Engineer: The target is a RusA family crossover junction endodeoxyribonuclease from Actinotignum urinale.

Target sequence: MSEQSLAFVVEGVPQAQGSMKSFGRGRVVHSNPKLTAWRTKVLAKAVSEARTQKWNPRPDTPLKVTAYFFFERPKHTKYGAYPAGKPDLDKLQRAIGDALSPKYGTKIIADDARIVQWRAKKYWVNTGGKPGVYIEIETLEN

Starting minibinder: MSEEELYRAALRLLREAAEDPREGAEYLLRRVRDPEDRRRAIEFIKRFLPPEIIRAFEEYLRSQ

This is the structural model for those sequences.
């Protein structure tokens, strides 16, 4: 089978799409600069790795994306084995899809609509480890 | 194993061990033969995966 895959890790605190604070009625909703920086970091790593790993699928190819998010456990958290608080997993996935398919410049995926399958999880990162995300993109048979 | 090959193997190991520590251990032993390369791949995944996953992974590894 002629399938492609691309895999990499991005270090940094993962950011969720729509992570803006409401300032009440009449207030302007501000862009989240941490989200912008995070998406830029994700894309930059993906572009670098795509060159090395020869990632070049056809634009209409259906895709599976695996995204495992790693968060630092706060000293005082009510959550046990999993980071079952904010940010929401689906919002984290959305930020990844948007990062990989920017409106301008190099696209790693042609459109996040090409993602027909996700596998995603949130984890507490190991003691002394760094927050980040593991991303894998695989082409699917069409 | 080249540096690039080891990095790719360590990434795959992270994915495999995250999904099933036993499968991760089996993958490591099958795909990474050199002991120093194994140590480096294990160090890589320990920077991320939760302690309980790492503990289970290491227990399977020792049982081989």
């Amino acid at each position: 089978m002629s399938e492609q895959s691309l895999a990499f890790v991005v270090e940094g605190v993962p950011q969720a799409q729509g992570s803006m604070k409401s300032f009440g009625r009449g207030r302007v909703v501000h862009s989240n600069p941490k989200l912008t920086a995070w998406r830029t970091k994700v894309l930059a790593k993906a572009v670098s790795e795509a060159r090395t790993q020869k990632w070049n699928p056809r634009p209409d190819t259906p895709l599976k994306v695996t995204a495992y998010f790693f968060f630092e456990r706060p000293k005082h958290t009510k959550y046990g084995a999993y980071p079952a608080g904010k940010p929401d997993l689906d919002k984290l996935q959305r930020a990844i899809g948007d990062a990989l398919s920017p409106k301008y410049g190099t696209k790693i995926i042609a459109d996040d609509a090409r993602i027909v399958q996700w596998r995603a999880k949130k984890y507490w990162v190991n003691t002394g480890g760094k927050p980040g995300v593991y991303i894998e993109i695989e082409t699917l048979e069409n | 194993m080249s540096e690039e090959e080891l990095y790719r193997a360590a990434l795959r190991l992270l994915r495999e061990a995250a999904e099933d520590p036993r499968e991760g251990a089996e993958y490591l032993l099958r795909r990474v033969r050199d002991p120093e390369d194994r140590r480096r791949a294990i160090e890589f995944i320990k920077r991320f995966l939760p302690p309980e996953i790492i503990r289970a992974f290491e227990e399977y590894l020792r049982s081989q």

Analyst: Every structure and binding effect here is a computed prediction, not a measurement.

Engineer: What does L11→V/A18→W do in the binder's first helix?

Analyst: It is computed to be strongly unfavorable. L11 rests against the target's F8 and Y134, whereas the shorter valine reaches only A7. Tryptophan touches more target aromatics than alanine, but the backbone hydrogen bond to Y123 disappears and the binder shifts, perhaps to accommodate the bulk. We keep the starting design as the current lead.

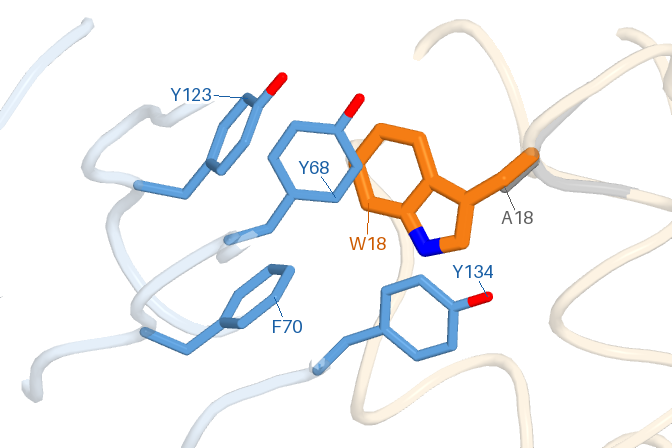
A18→W near target Y68, F70, Y123 and Y134, with the old binder overlaid on the new pose (old side chain gray, new orange, target residues blue). The close-ups each come from a single predicted structure, whose polar contacts are dashed; the text counts only contacts that most of the models share.

Engineer: And R12→E/L14→V/L49→R?

Analyst: The modelled interaction gets much weaker, and the binder has no reliable placement. In the current lead, R12 only grazes the target's E136, while L14 and loop residue L49 cover target Y134 and F70. Shortening one leucine and charging the other plausibly spoils that hydrophobic packing.

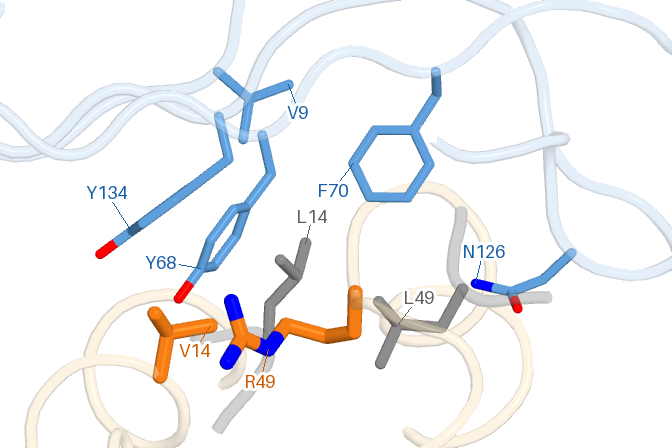
L49→R and L14→V with target V9, Y68, F70, N126 and Y134.

Engineer: How does L11→Q/L14→I/R47→K fare?

Analyst: Far worse in the prediction, despite added contacts. Q11 hydrogen-bonds to the target backbone at A7 and V9, I14 adds target F70, and K47 forms a backbone bond with target K130. But position 11 leaves the target's Y134, and polar bonds may be poor compensation for burying a leucine.

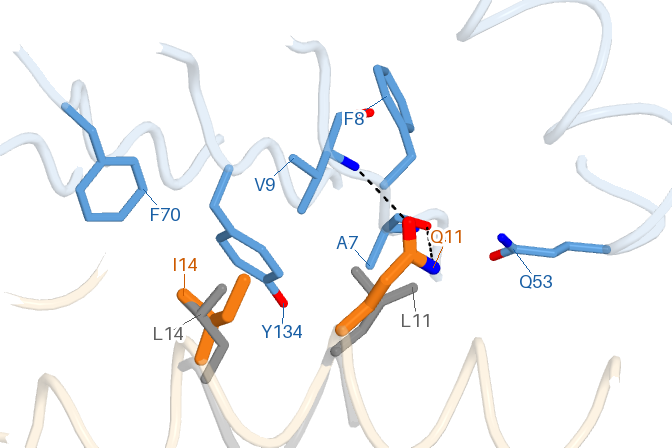
L11→Q and L14→I with target A7, F8, V9, F70 and Y134.

Engineer: What about F48→D/E52→I?

Analyst: Predicted binding drops sharply, leaving the pose uncertain. F48, in the binder's third helix, lies on the target's V9 and F70 and shares a backbone hydrogen bond with N126. Aspartate would bring charge to that nonpolar patch, a likelier problem than changing E52, which only brushes target A81.

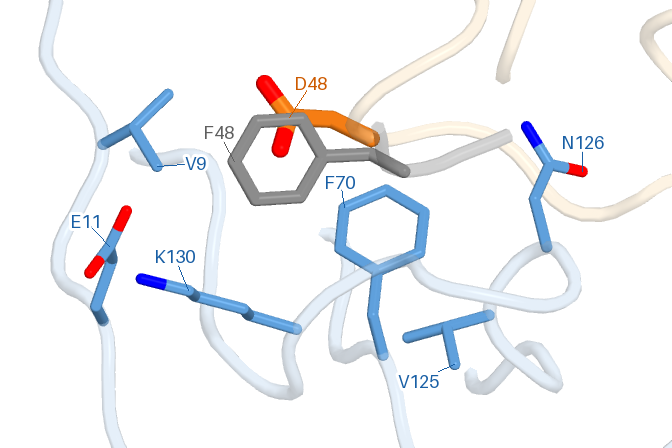
F48→D with target V9, E11, F70 and N126.

Engineer: Suppose we take A25→V/R47→L/F48→Y.

Analyst: That is computed to be very unfavorable, and the contacts don't explain why. Y48 keeps phenylalanine's partners, position 47 stays marginal, and position 25 has no consistent contact before or after.

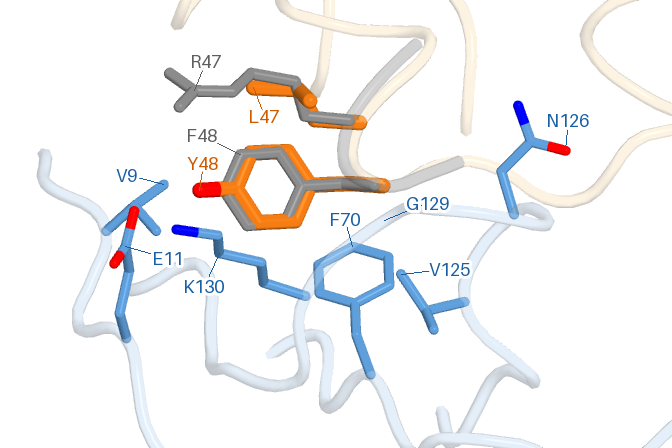
F48→Y and R47→L with target V9, F70, N126 and K130.

Engineer: What happens with R8→L/L11→H/F48→E?

Analyst: The modelled interaction weakens greatly, with no dependable pose. R8 normally leans on the target's Q53, while L11 and F48 cover nonpolar strand residues. Making both of those hydrophobic side chains polar probably costs more than the mutation at position 8.

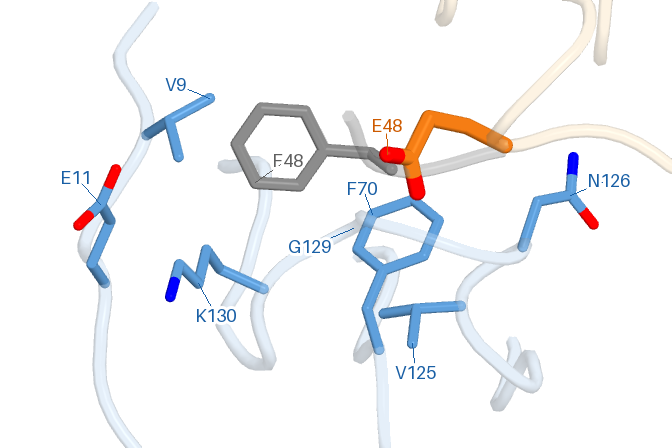
F48→E with target V9, E11, F70 and N126.

Engineer: And E19→Q/L49→F?

Analyst: A large predicted loss, and the binder's position becomes unclear. E19, in the first helix, hydrogen-bonds to the target's Y68 and forms a salt bridge with R119. Glutamine could keep the former but not the latter. Phenylalanine also adds bulk where L49 meets target F70, so either mutation could be responsible.

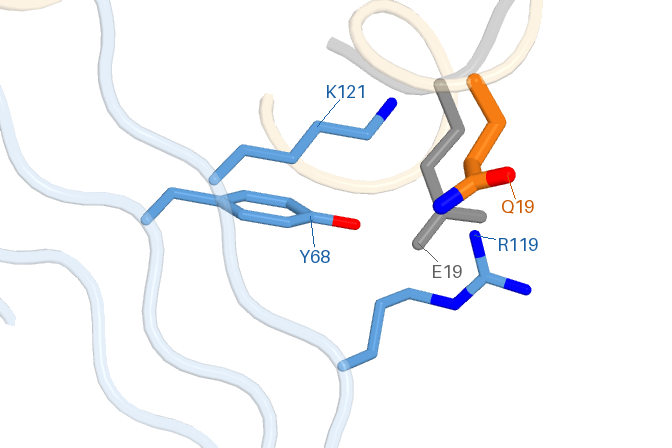
E19→Q with target Y68, R119 and K121, the variant overlaid on the earlier pose.

Engineer: Where does R8→Q/R15→H/F48→I land?

Analyst: Well below the current lead in predicted binding, without a settled pose. R15 lies along the target's Y134 and pairs with E136, a double role that short, mostly neutral histidine is unlikely to fill. Isoleucine may not replace F48's flat ring, and R8's contact with target Q53 is also at stake.

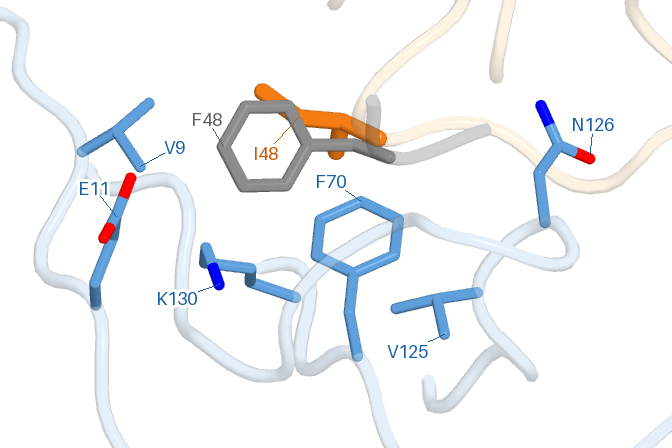
F48→I with target V9, F70, V125 and N126.

Engineer: What do we get from Y7→E/E26→R/F48→R?

Analyst: A much weaker modelled interaction. R48 gains a salt bridge to the target's E11 and still touches F70, but gives up V9 and the N126 backbone bond. An exposed ion pair may be worth less than that packing. E7 loses tyrosine's glancing contacts, and position 26 stays away from the interface.

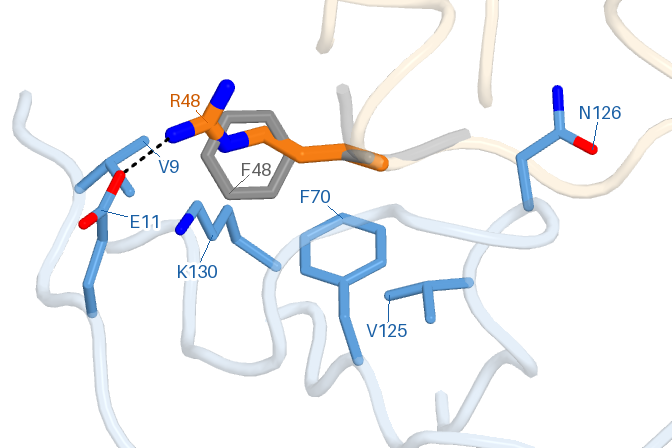
F48→R with target V9, E11, F70 and N126.

Engineer: How about Y7→F/L11→F?

Analyst: The pair is computed to be highly unfavorable. F11 spreads across the target's A7, F8, V9 and Y134, but F7 makes no lasting contact, and binder F48 loses its backbone bond to target N126 as L49 picks one up. The larger ring may disturb how the helices sit.

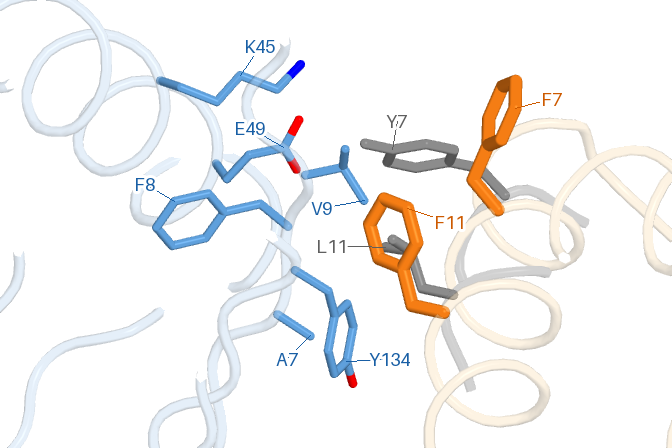
L11→F and Y7→F with target A7, F8, V9 and Y134.

Engineer: And E4→W/R47→M/E52→K?

Analyst: Predicted binding falls steeply, for no obvious reason in the contacts. W4 removes an acid near the target's E49 and settles on T52 and Q53, while M47 makes a backbone bond with target K130. Against that, K52 loses a faint contact and binder R15 comes near the like-charged target K64.

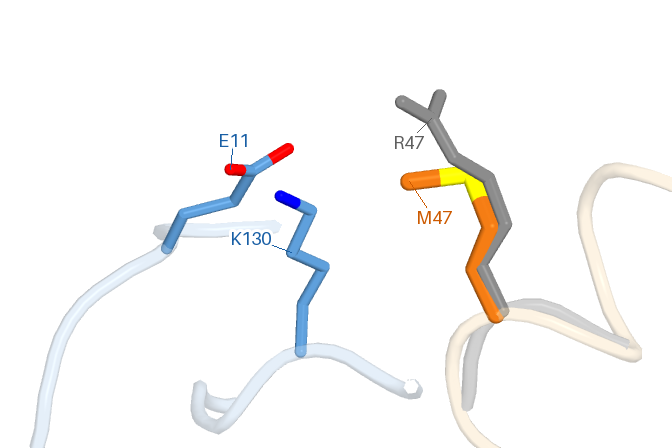
R47→M with target E11 and K130.

Engineer: What does L49→Q/I53→L give?

Analyst: The modelled interaction is far weaker, and no convincing pose emerges. L49 sits on the target's F70, and I53, in the fourth helix, on Y123. A polar amide and a differently branched side chain may fit those rings less well.

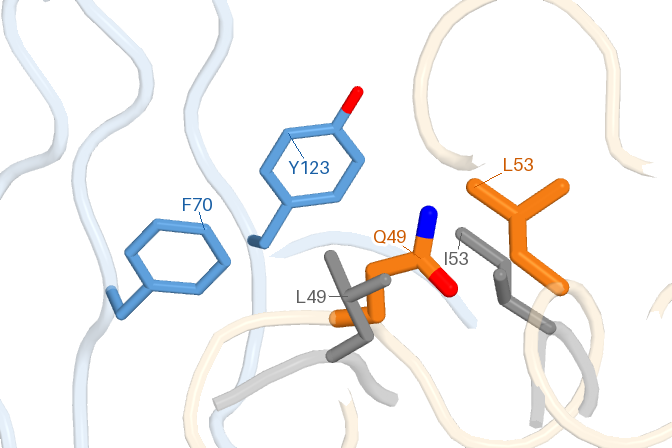
L49→Q and I53→L with target F70 and Y123.

Engineer: What about L11→W/P50→W?

Analyst: It is computed to be strongly unfavorable, with the placement unresolved. Tryptophan may crowd L11's site on the target's F8 and Y134. Replacing P50 removes both a compact contact with target Y123 and a constraint on the binder's loop.

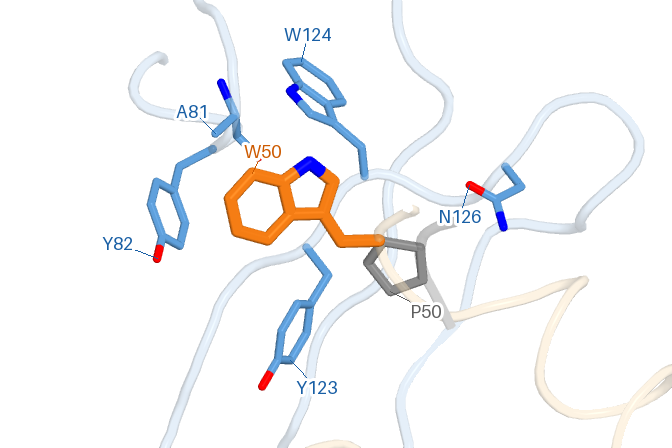
P50→W with target A81, Y82, Y123 and W124.

Engineer: How does Y7→Q/R15→M/A18→Q compare?

Analyst: Much worse by prediction, again without a trustworthy pose. Methionine cannot keep R15's salt bridge to the target's E136, and glutamine may be too large where A18 sits against target Y68. Y7's contacts are light, so that mutation seems a less likely cause.

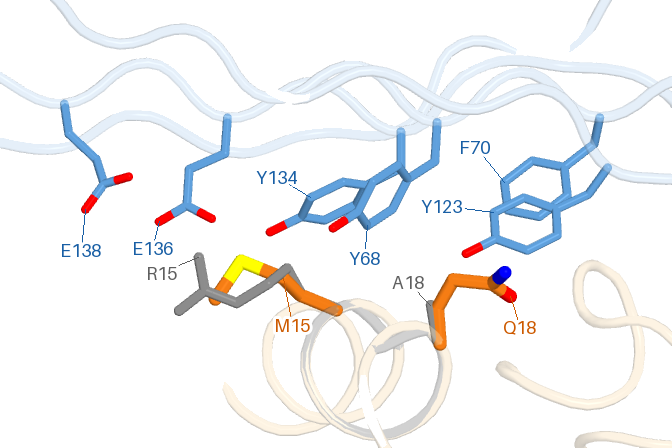
R15→M and A18→Q with target Y68, Y123, Y134 and E136, the variant overlaid on the earlier pose.

Engineer: And E4→Q/R8→M?

Analyst: The modelled interaction gets stronger. In the first helix, Q4 removes the like charge near the target's E49 and rests on T52, while methionine keeps R8's contact with target Q53. Binder Y7 gains a hydrogen bond to the backbone of target V9, which L11 now also touches. Reduced repulsion may help, but the candidate with W4 removed it too and lost, so neither mutation can take sole credit. Both carry forward in the current lead.

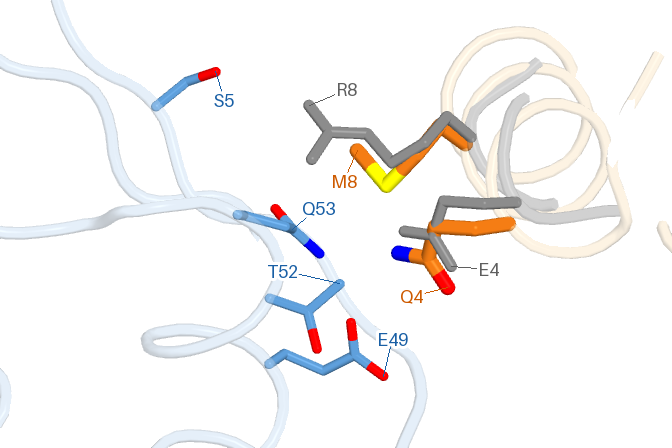
E4→Q and R8→M with target S5, E49, T52 and Q53.

Engineer: From there, what does Y7→R/L49→V do?

Analyst: It is computed to be unfavorable. R7 trades the hydrogen bond to the target's V9 for a salt bridge with E49, and the shorter V49 hardly reaches target F70. Binder Q4 also loses target T52. The new ion pair apparently cannot repay those losses, so the current lead stays.

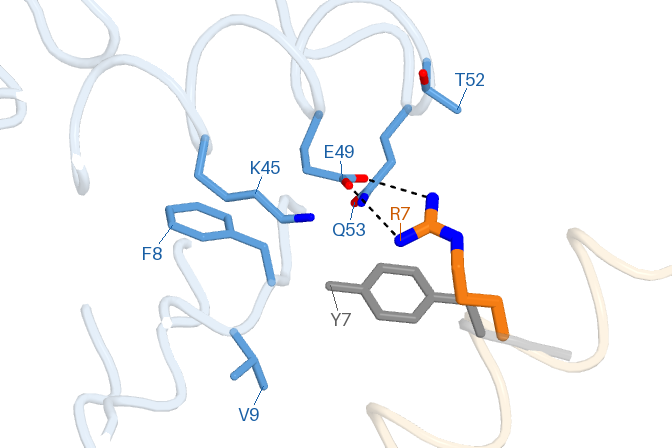
Y7→R with target V9, K45, E49 and T52.

Engineer: What about L49→F/P50→W?

Analyst: Predicted binding gets much weaker. F49 keeps the target's F70 and adds backbone hydrogen bonds with N126, but W50 leaves target Y123 for R73 and W124. Losing proline's fit and rigidity could outweigh the gains, though each mutation also appeared in an earlier losing candidate.

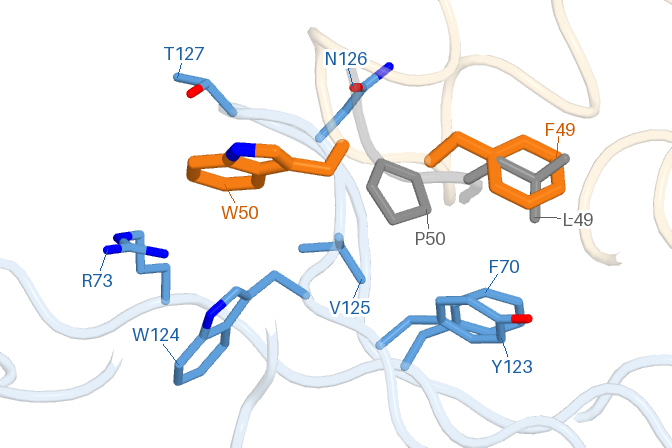
L49→F and P50→W with target F70, R73, Y123, W124 and N126.

Engineer: And L14→D/F48→L?

Analyst: The computed effect is heavily unfavorable, and the binder finds no well-defined position. Aspartate puts a charge where L14 covers the target's Y134, and leucine offers target V9 and F70 less surface than F48. Both changes probably erode the hydrophobic center of the interface.

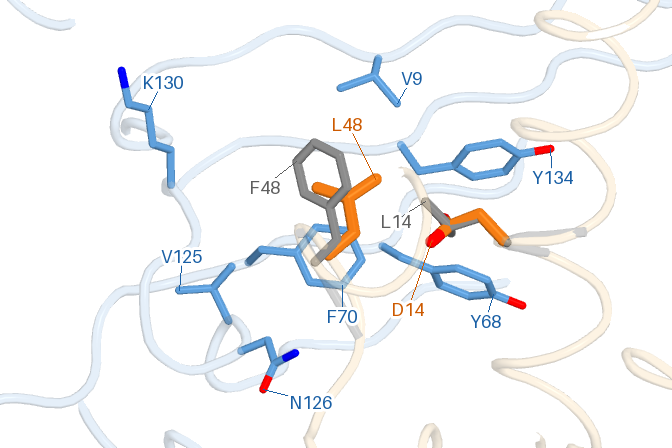
F48→L and L14→D with target V9, F70 and Y134, the variant overlaid on the earlier pose.

Engineer: How does Y27→W/R47→G/P51→Q turn out?

Analyst: This candidate is computed to be favorable and becomes the current lead. G47 gives up the salt bridge that R47 had formed with the target's E11, and makes a backbone bond with K130. Q51, in the fourth helix, exchanges proline's packing on target N126 for a hydrogen bond to T127. Position 27 has no consistent target contact either way. The binder may fit this target loop better, but K47 and M47 made the same backbone bond in losing candidates, and no mutation is isolated.

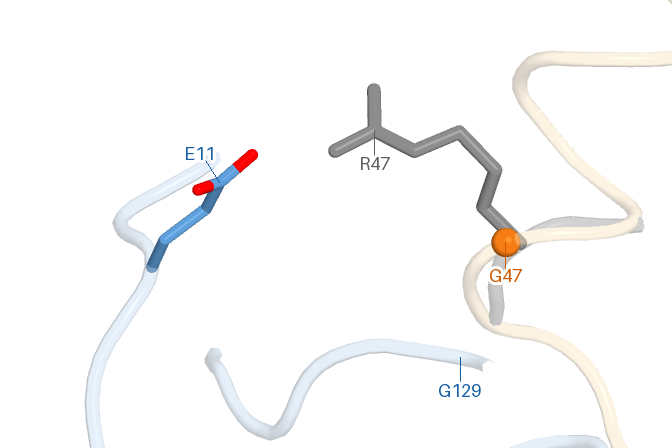
R47→G with target E11 and G129.

Engineer: Which design is best overall?

Analyst: The one carrying E4→Q/R8→M/Y27→W/R47→G/P51→Q. It is predicted to bind better than the start, with a confidently modelled interface.

Final sequence: MSEQELYMAALRLLREAAEDPREGAEWLLRRVRDPEDRRRAIEFIKGFLPQEIIRAFEEYLRSQ

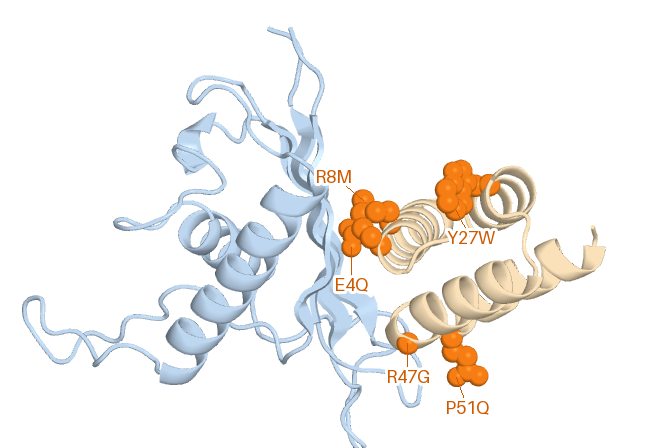
The final complex, with the target pale blue, the binder pale orange and side chains that differ from the start as orange spheres.

Engineer: So what does this target want from a binder?

Analyst: The predictions favor close hydrophobic packing on its strands. That means binder leucines at 11 and 14 against target Y134, F44 and F48 on target V9, and F48 and L49 on target F70. Small A18 fits against target Y68, while P50 and I53 cover target Y123.

Around that center, they favor a long basic side chain at binder position 15 for target E136 and an acid at 19 for target R119 and K121. Neutral Q4 and M8 suit the target helix at T52 and Q53, and Y7 bonds to the backbone of target V9. Binder residues 46 to 48 use their backbone, and Q51 its hydrogen-bonding ability, to hold the target loop at N126, T127 and K130.

They disfavor charged or polar replacements in the hydrophobic center, resizing its side chains, and trading packing for a salt bridge. Every candidate that changed binder position 11, 14, 48 or 49 lost, while the computed gains came from mutations outside that center. Since mutations always came in groups, each single-position preference remains an inference.